User: The target is a DUF2605 domain-containing protein from Cyanophyceae.

Target sequence: MNNSELLKQVLDPLLEDYHYWFDRSQELLESGPLEVISAADQSQLLAQVRDAQAELRAAESLYRLSENEVGIDPKLMAKWHRLLMACADLGLKYRQHRYPAE

Starting nanobody, numbered sequentially: QVQLVESGGGLVQPGRSLRLSCAASGYTLSSIETAWYRQAPGKQRELVASIGPGAYINYADSVKGRFTISRDNGKNTVYLQMNSLKPEDTAVYYCNVEWDDYWGQGTQVTVSS

Structure prediction before any mutation:
């Protein structure tokens, strides 16, 4: 397996997850006030998601222009991973709020 | 129309294993997040495990190392392999796809000596 194939096997699934979670979180955060998060925290999280989406588009373009031979900055990916975890947690809280204990 | 069908629950002794299945129609599970939740009587529905379209998998702390979530794209089915079952795992297990509120009917898991 050459370097490009190895990077694709590692990075492409991660990029798919970042796109998925950020896009879905943007839709939820834009749908109106959420009871499970303060308005201030909701606004801040939405801003972070939008910034990450822009960063992701730029970084992915460079990655594809190199024909998948040059990876993505690990510091940037670590930031996106932390944000992904925050988005996933929001989704969990949102779903749990609608299905309280009996 | 989305339909989710959970199966594989049952009554088992502690320490045994079960494999739950979530078969979907109306969605392609390889393109979305699928999660297993469980709910015991009088308790809030809680996350057990989730699997994203890519590489992201998440487990509740109480099941890490014992449960494994996986997906078979050819069968459009997500599985929950439950090993080393304990009485506290007793619950109705539900699968859910995306946060658009598509839930299965649930499958009962009872772990009792």
């Amino acid at each position: 397996m050459n370097n490009s194939e190895l990077l694709k096997q590692v990075l492409d699934p991660l990029l798919e997850d970042y796109h998925y979670w950020f896009d879905r979180s943007q839709e939820l955060l834009e749908s109106g006030p959420l009871e499970v998060i303060s308005a201030a925290d909701q606004s801040q999280l939405l801003a972070q998601v939008r910034d990450a989406q822009a960063e992701l588009r730029a970084a992915e373009s460079l990655y594809r222009l190199s024909e998948n031979e040059v990876g993505i900055d690990p510091k940037l990916m670590a930031k996106w991973h932390r944000l992904l975890m925050a988005c996933a947690d929001l989704g969990l809280k949102y779903r749990q709020h609608r299905y309280p204990a009996e | 129309q989305v339909q989710l069908v959970e199966s594989g629950g049952g009554l088992v002794q502690p320490g045994r294993s079960l494999r739950l299945s979530c078969a979907a129609s109306g969605y392609t599970l390889s393109s979305i997040e699928t999660a297993w939740y469980r709910q015991a009587p009088g308790k809030q529905r809680e996350l057990v495990a989730s699997i994203g379209p890519g590489a992201y998998i998440n487990y509740a702390d109480s099941v890490k190392g014992r449960f494994t979530i996986s997906r078979d794209n050819g069968k459009n089915t997500v599985y929950l392999q439950m090993n080393s079952l304990k009485p506290e795992d007793t619950a109705v297990y539900y699968c859910n796809v995306e946060w658009d509120d598509y839930w299965g009917q649930g499958t009962q898991v009872t772990v009792s000596s």

Reply: All structures and binding effects here are computed predictions, not experimental measurements.

User: In the binder's CDR2, Tyr56 lies against target Asp17, Trp21, His81 and Leu84, with a backbone hydrogen bond to Asp17. Does Y56L improve predicted binding?

Reply: No, it is a large regression, and the complex cannot be modelled reliably. Leucine probably cannot reproduce the fit of the flat aromatic ring.

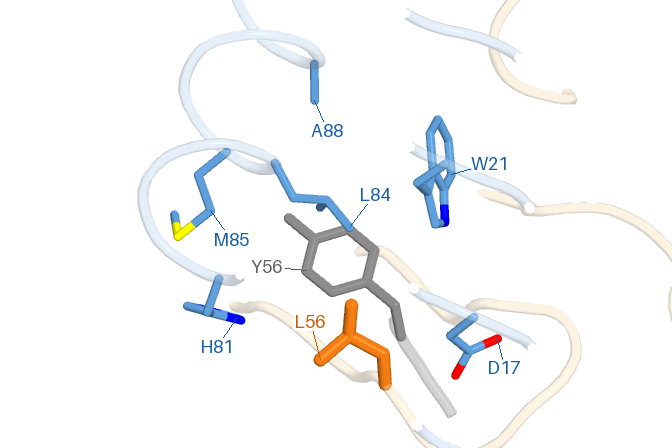
Y56L, with the old side chain gray, the new one orange, and target residues including Trp21, His81 and Leu84 blue. Throughout, dashed lines are the polar contacts of just the one model drawn; some don't hold up in repeat predictions, and the text doesn't count them.

User: Binder Ile32, in CDR1, touches target Tyr20. Does I32V leave the target more firmly bound?

Reply: Yes, more firmly in the model, so I32V enters the parent sequence. Valine still touches Tyr20, binder Pro53 reaches target Trp21, and the salt bridge to target Arg95 passes from binder Glu33 to Glu98. The smaller side chain may let neighboring loops settle differently.

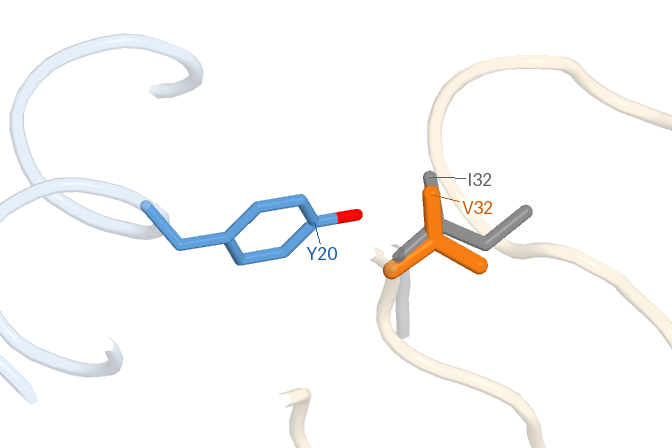
I32V beside target Tyr20.

User: The backbone of CDR2 Gly54 hydrogen-bonds to target Asp17. Would G54L bind more weakly or more strongly than the parent sequence?

Reply: Far more weakly, by prediction. Leucine meets target Asp17 and Tyr18, but the hydrogen bond disappears and the binder shifts, pulling its Leu47 off target Leu92. This turn seems to lack room for a bulky side chain.

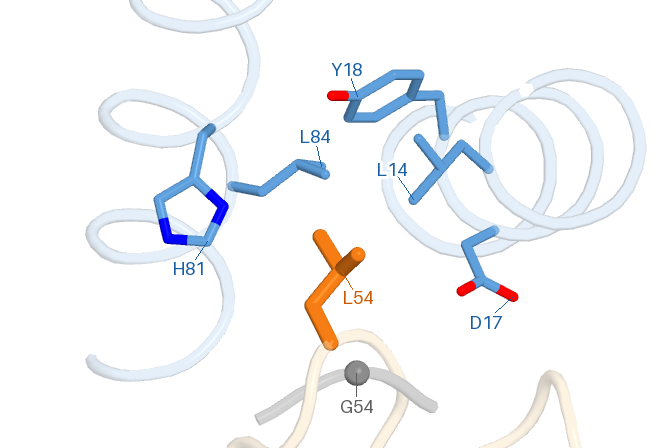
G54L near target Asp17 and Tyr18, with the old binder laid onto the new pose.

User: Is G54T, with a smaller replacement at that Asp17 contact, predicted to be the better binder?

Reply: No, it is predicted to be far worse than the parent sequence, with no dependable placement. Threonine branches close to the backbone and may disfavor a turn that glycine makes easily.

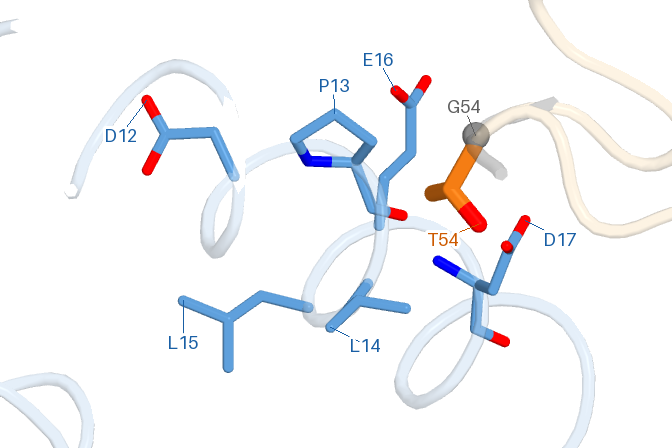
G54T laid onto the earlier pose, near target Pro13, Glu16 and Asp17.

User: Next door, binder Pro53 rests on target Glu16, Tyr20 and Trp21. P53D: keep or toss?

Reply: Toss; predicted binding worsens sharply, and no convincing complex forms. Losing the ring probably costs both packing and loop rigidity, and a negative charge near target Glu16 and Asp17 may add repulsion.

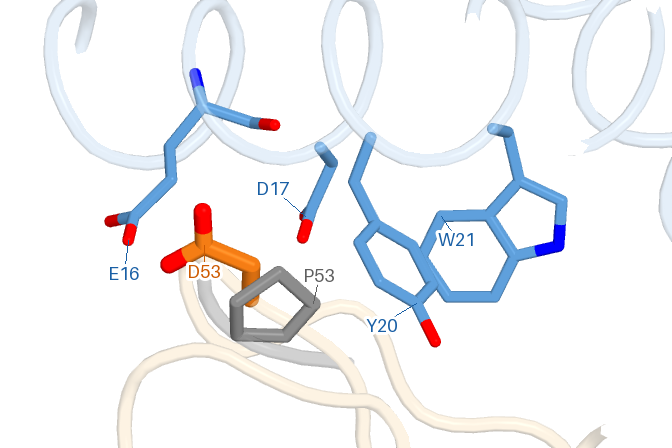
P53D laid onto the earlier pose, near target Glu16, Asp17, Tyr20 and Trp21.

User: Following G54I, at the glycine bonded to target Asp17, how does the binder compare with the parent sequence?

Reply: It is expected to bind much worse, and its position is uncertain. Isoleucine combines leucine's bulk with threonine's branching, either of which could distort the turn.

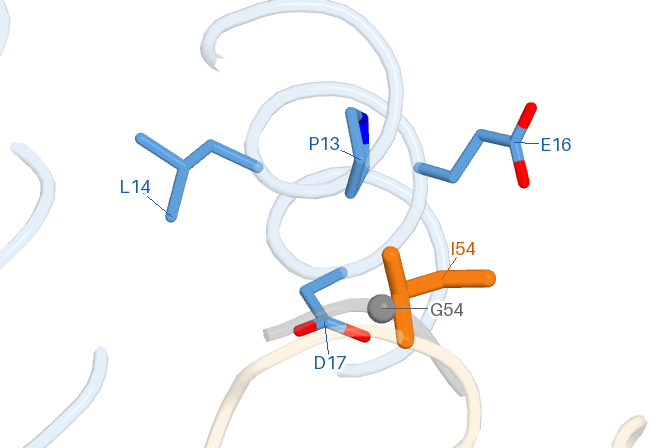
G54I near target Pro13, Leu14, Glu16 and Asp17.

User: CDR3 Trp99 covers target Tyr20, Arg24, Leu28 and Gly91. Does W99F represent an improvement?

Reply: No, a predicted regression. Phenylalanine keeps the last three contacts and trades target Tyr20 for Trp21. Its single ring probably fills this broad patch less completely.

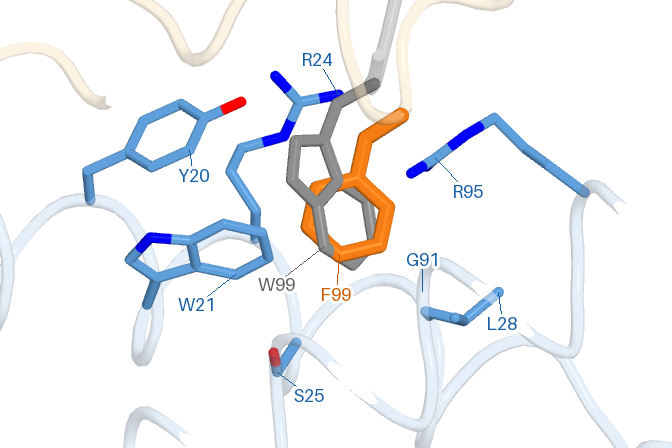
W99F among target Tyr20, Trp21, Arg24, Leu28 and Gly91.

User: I'm curious whether P53S, at the proline touching target Glu16, Tyr20 and Trp21, gives a firmer hold.

Reply: No, the computed hold is far less firm, with no trustworthy binding geometry. Serine is uncharged, so the loss of proline's shape is a likelier shared explanation than charge.

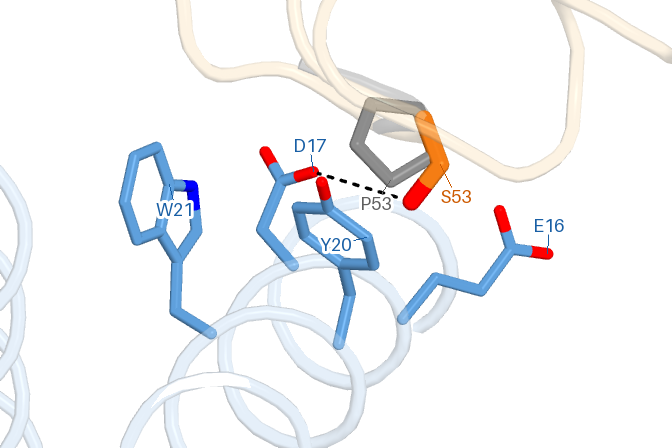
P53S near target Glu16, Asp17, Tyr20 and Trp21.

User: G54K puts a positive charge where glycine bonds to target Asp17. Weaker or stronger?

Reply: Much weaker, the model suggests. Lysine keeps the backbone bond, touches target Pro13 and forms a salt bridge with Glu16. However, the binder moves, losing its Val32 contact with target Tyr20 and its Leu47 contact with target Leu92. The local gains apparently cannot repay that displacement.

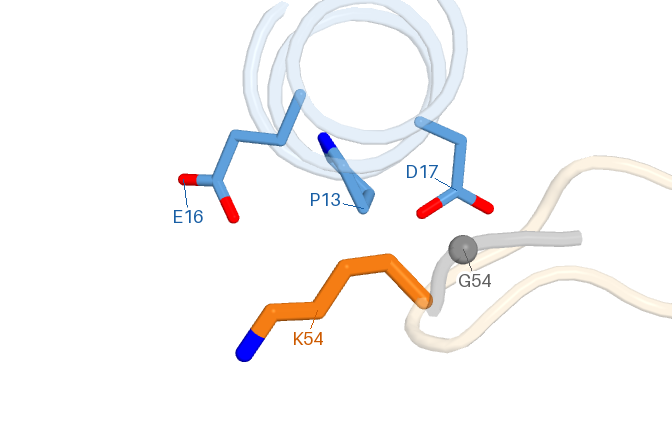
G54K beside target Pro13, Glu16 and Asp17.

User: Is G54Y, with a ring at the same Asp17 contact, predicted to be better?

Reply: No, far worse, and the binder finds no clear docking position. Such varied substitutions all failing suggests that the turn needs glycine's small size or backbone freedom.

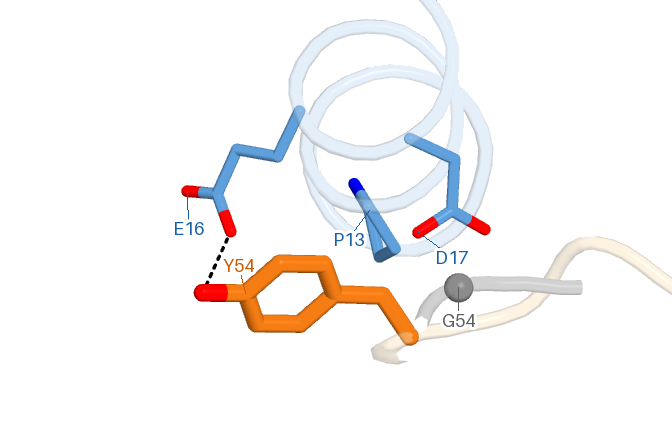
G54Y beside target Pro13, Glu16 and Asp17.

User: Binder Tyr56 now contacts target Asp17, Trp21 and Leu84. Y56R: keep or toss?

Reply: Toss; modelled binding falls steeply, leaving no reliable contacts to inspect. Although target Asp17 offers an opposite charge, flexible arginine is probably a poor substitute for a ring against Trp21 and Leu84.

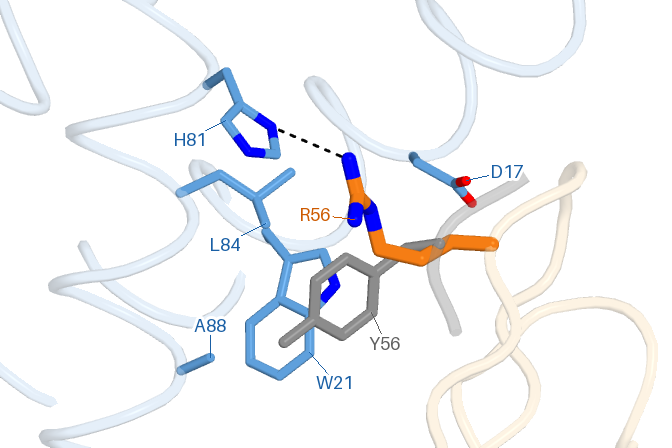
Y56R among target Asp17, Trp21, His81 and Leu84.

User: CDR3 Glu98 forms a salt bridge with target Arg95. Following E98D, how does the design compare?

Reply: It is predicted to bind better, and E98D joins I32V in the parent sequence. Aspartate pairs with target Arg24 and hydrogen-bonds to Tyr20, while binder Glu33 regains its bridge to target Arg95. The benefit may come from giving each arginine its own acidic partner.

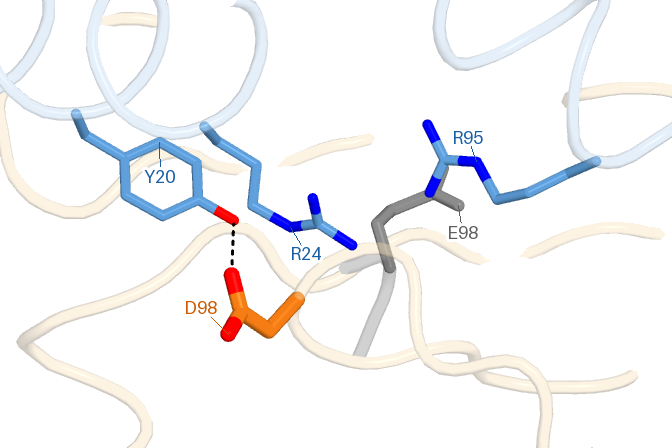
E98D with target Tyr20, Arg24 and Arg95.

User: CDR3 Asp101 has a salt bridge to target Arg98 and a backbone hydrogen bond to target Tyr99. Is D101F an improvement?

Reply: Yes, a predicted improvement, so it is carried forward too. Phenylalanine gives up both interactions and only grazes target Arg24, which does not explain the gain. The cause may be indirect: framework Gln39, Arg45 and Leu47 make new hydrogen bonds to target Pro100, Tyr99 and Gln96, respectively, though some other contacts are lost.

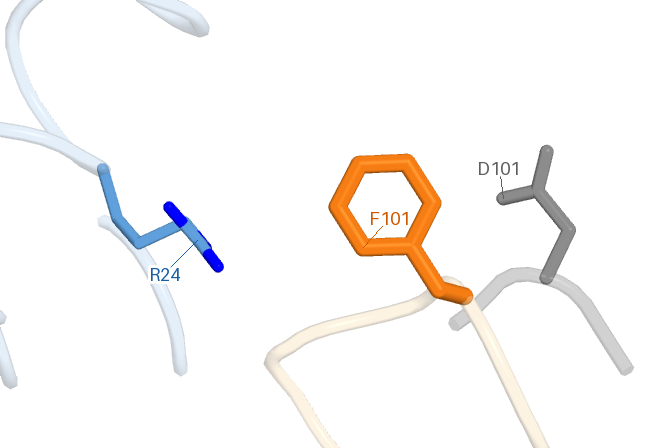
D101F near target Arg24, with the old binder laid onto the new pose.

User: CDR2 Ala55 bonds to target Asp17 through its backbone. Does A55I leave the target bound more firmly?

Reply: No, about as firmly in the prediction, so alanine stays. Isoleucine preserves the bond and adds contacts with target Pro13 and Leu14. There appears to be room here, but little reward for filling it.

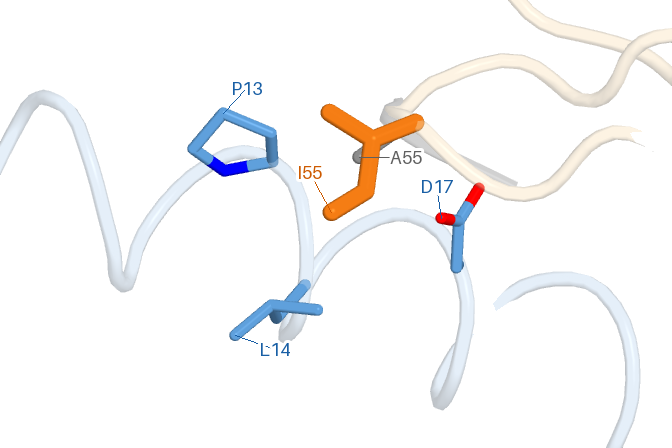
A55I beside target Pro13, Leu14 and Asp17.

User: Y56W enlarges the ring lying against target Asp17, Trp21, His81 and Leu84. Would binding be weaker or stronger?

Reply: Far weaker, according to the model. Tryptophan retains the backbone bond but exchanges target His81 for Met85, and framework Gln39 and Gln44 lose their bonds to target Pro100 and Gln96. The larger ring may unsettle distant parts of the interface.

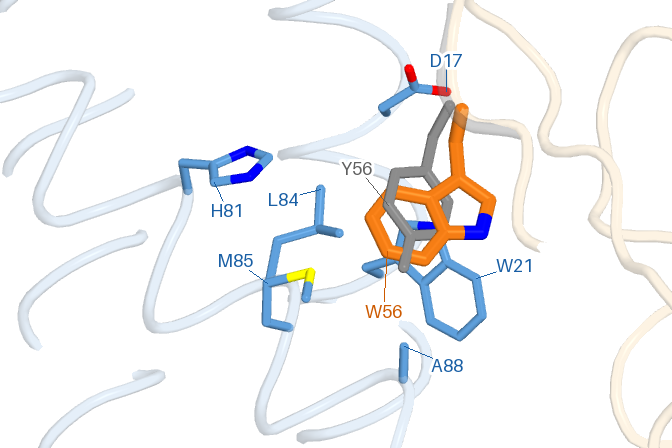
Y56W among target Asp17, Trp21, His81, Leu84 and Met85.

User: CDR3 Asn96 hydrogen-bonds to target Arg95. Is N96R predicted to be the better binder?

Reply: No, it is predicted to be much worse. The new arginine presses against target Arg95, which loses its salt bridge with binder Glu33 and its packing with binder Tyr37. Charge repulsion and crowding are the likely causes.

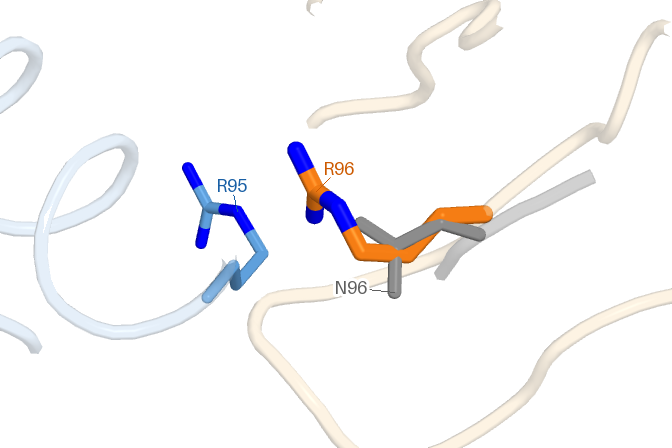
N96R beside target Arg95.

User: P53Y places an aromatic ring where proline meets target Glu16, Tyr20 and Trp21. Keep or toss?

Reply: Toss; expected binding drops greatly, and the arrangement of the complex is unresolved. Like aspartate and serine, tyrosine presumably cannot supply proline's compact, constrained bend.

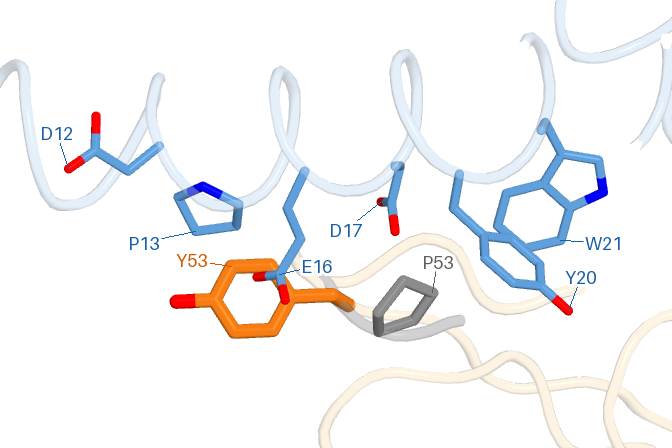
P53Y laid onto the earlier pose, near target Glu16, Tyr20 and Trp21.

User: CDR1 Tyr27 just brushes target Arg24. After Y27I, how does binding compare?

Reply: It is computed to be comparable, and the mutation is not adopted. Isoleucine makes no lasting target contact, and binder Leu47 loses its bond to target Gln96. Position 27 seems peripheral.

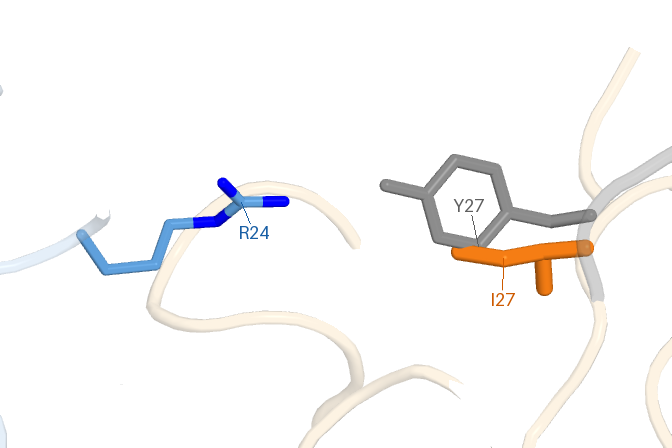
Y27I near target Arg24.

User: CDR2 Gly52 makes only light contact with target Asp17 and Trp21. Does G52P improve binding?

Reply: No, it is a large predicted regression, without a credible bound structure. Proline restricts the backbone and may misalign the following residues that grip target Asp17.

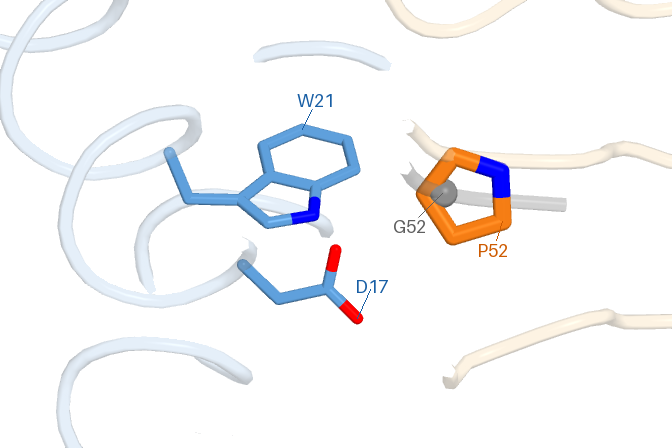
G52P near target Asp17 and Trp21.

User: Which design is best overall?

Reply: I32V+E98D+D101F, which has a confidently modelled interface and is predicted to bind far better than the starting nanobody.

Its sequence: QVQLVESGGGLVQPGRSLRLSCAASGYTLSSVETAWYRQAPGKQRELVASIGPGAYINYADSVKGRFTISRDNGKNTVYLQMNSLKPEDTAVYYCNVDWDFYWGQGTQVTVSS

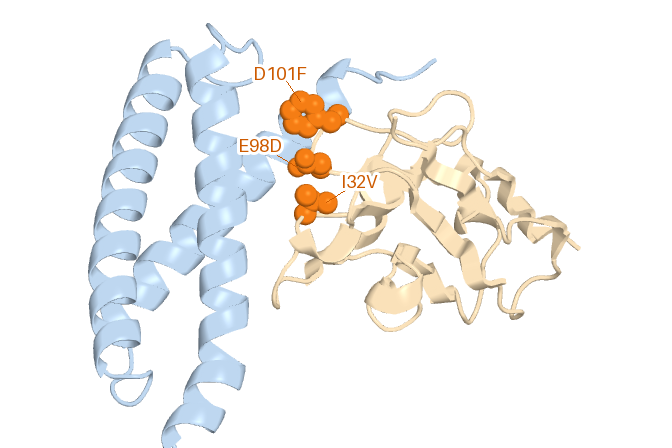
The final complex, with the target pale blue, the binder pale orange and the I32V+E98D+D101F side chains as orange spheres.

User: What does this target want from a binder?

Reply: The predictions favor a compact CDR2 turn whose backbone at positions 54 to 56 hydrogen-bonds to target Asp17. That means keeping binder Gly52 and Gly54, Pro53 against target Tyr20 and Trp21, and Tyr56 against target Trp21, His81 and Leu84. They also prefer the smaller valine at binder position 32 and a broad tryptophan at 99.

The target's arginines are best matched with acidic or neutral polar partners: binder Glu33 and Asn96 for Arg95, binder Asp98 for Arg24, and binder Asp100 for Arg98. Framework Tyr37, Gln39, Gln44, Arg45, Leu47 and Trp103 hold the target's stretch from Leu92 to Pro100, and phenylalanine at binder position 101 may help indirectly.

Binder positions 27 and 55 accept isoleucine without predicted gain. The models argue against replacing Gly52, Pro53 or Gly54, exchanging Tyr56 even for a larger aromatic, shrinking Trp99, or placing a positive charge beside target Arg95.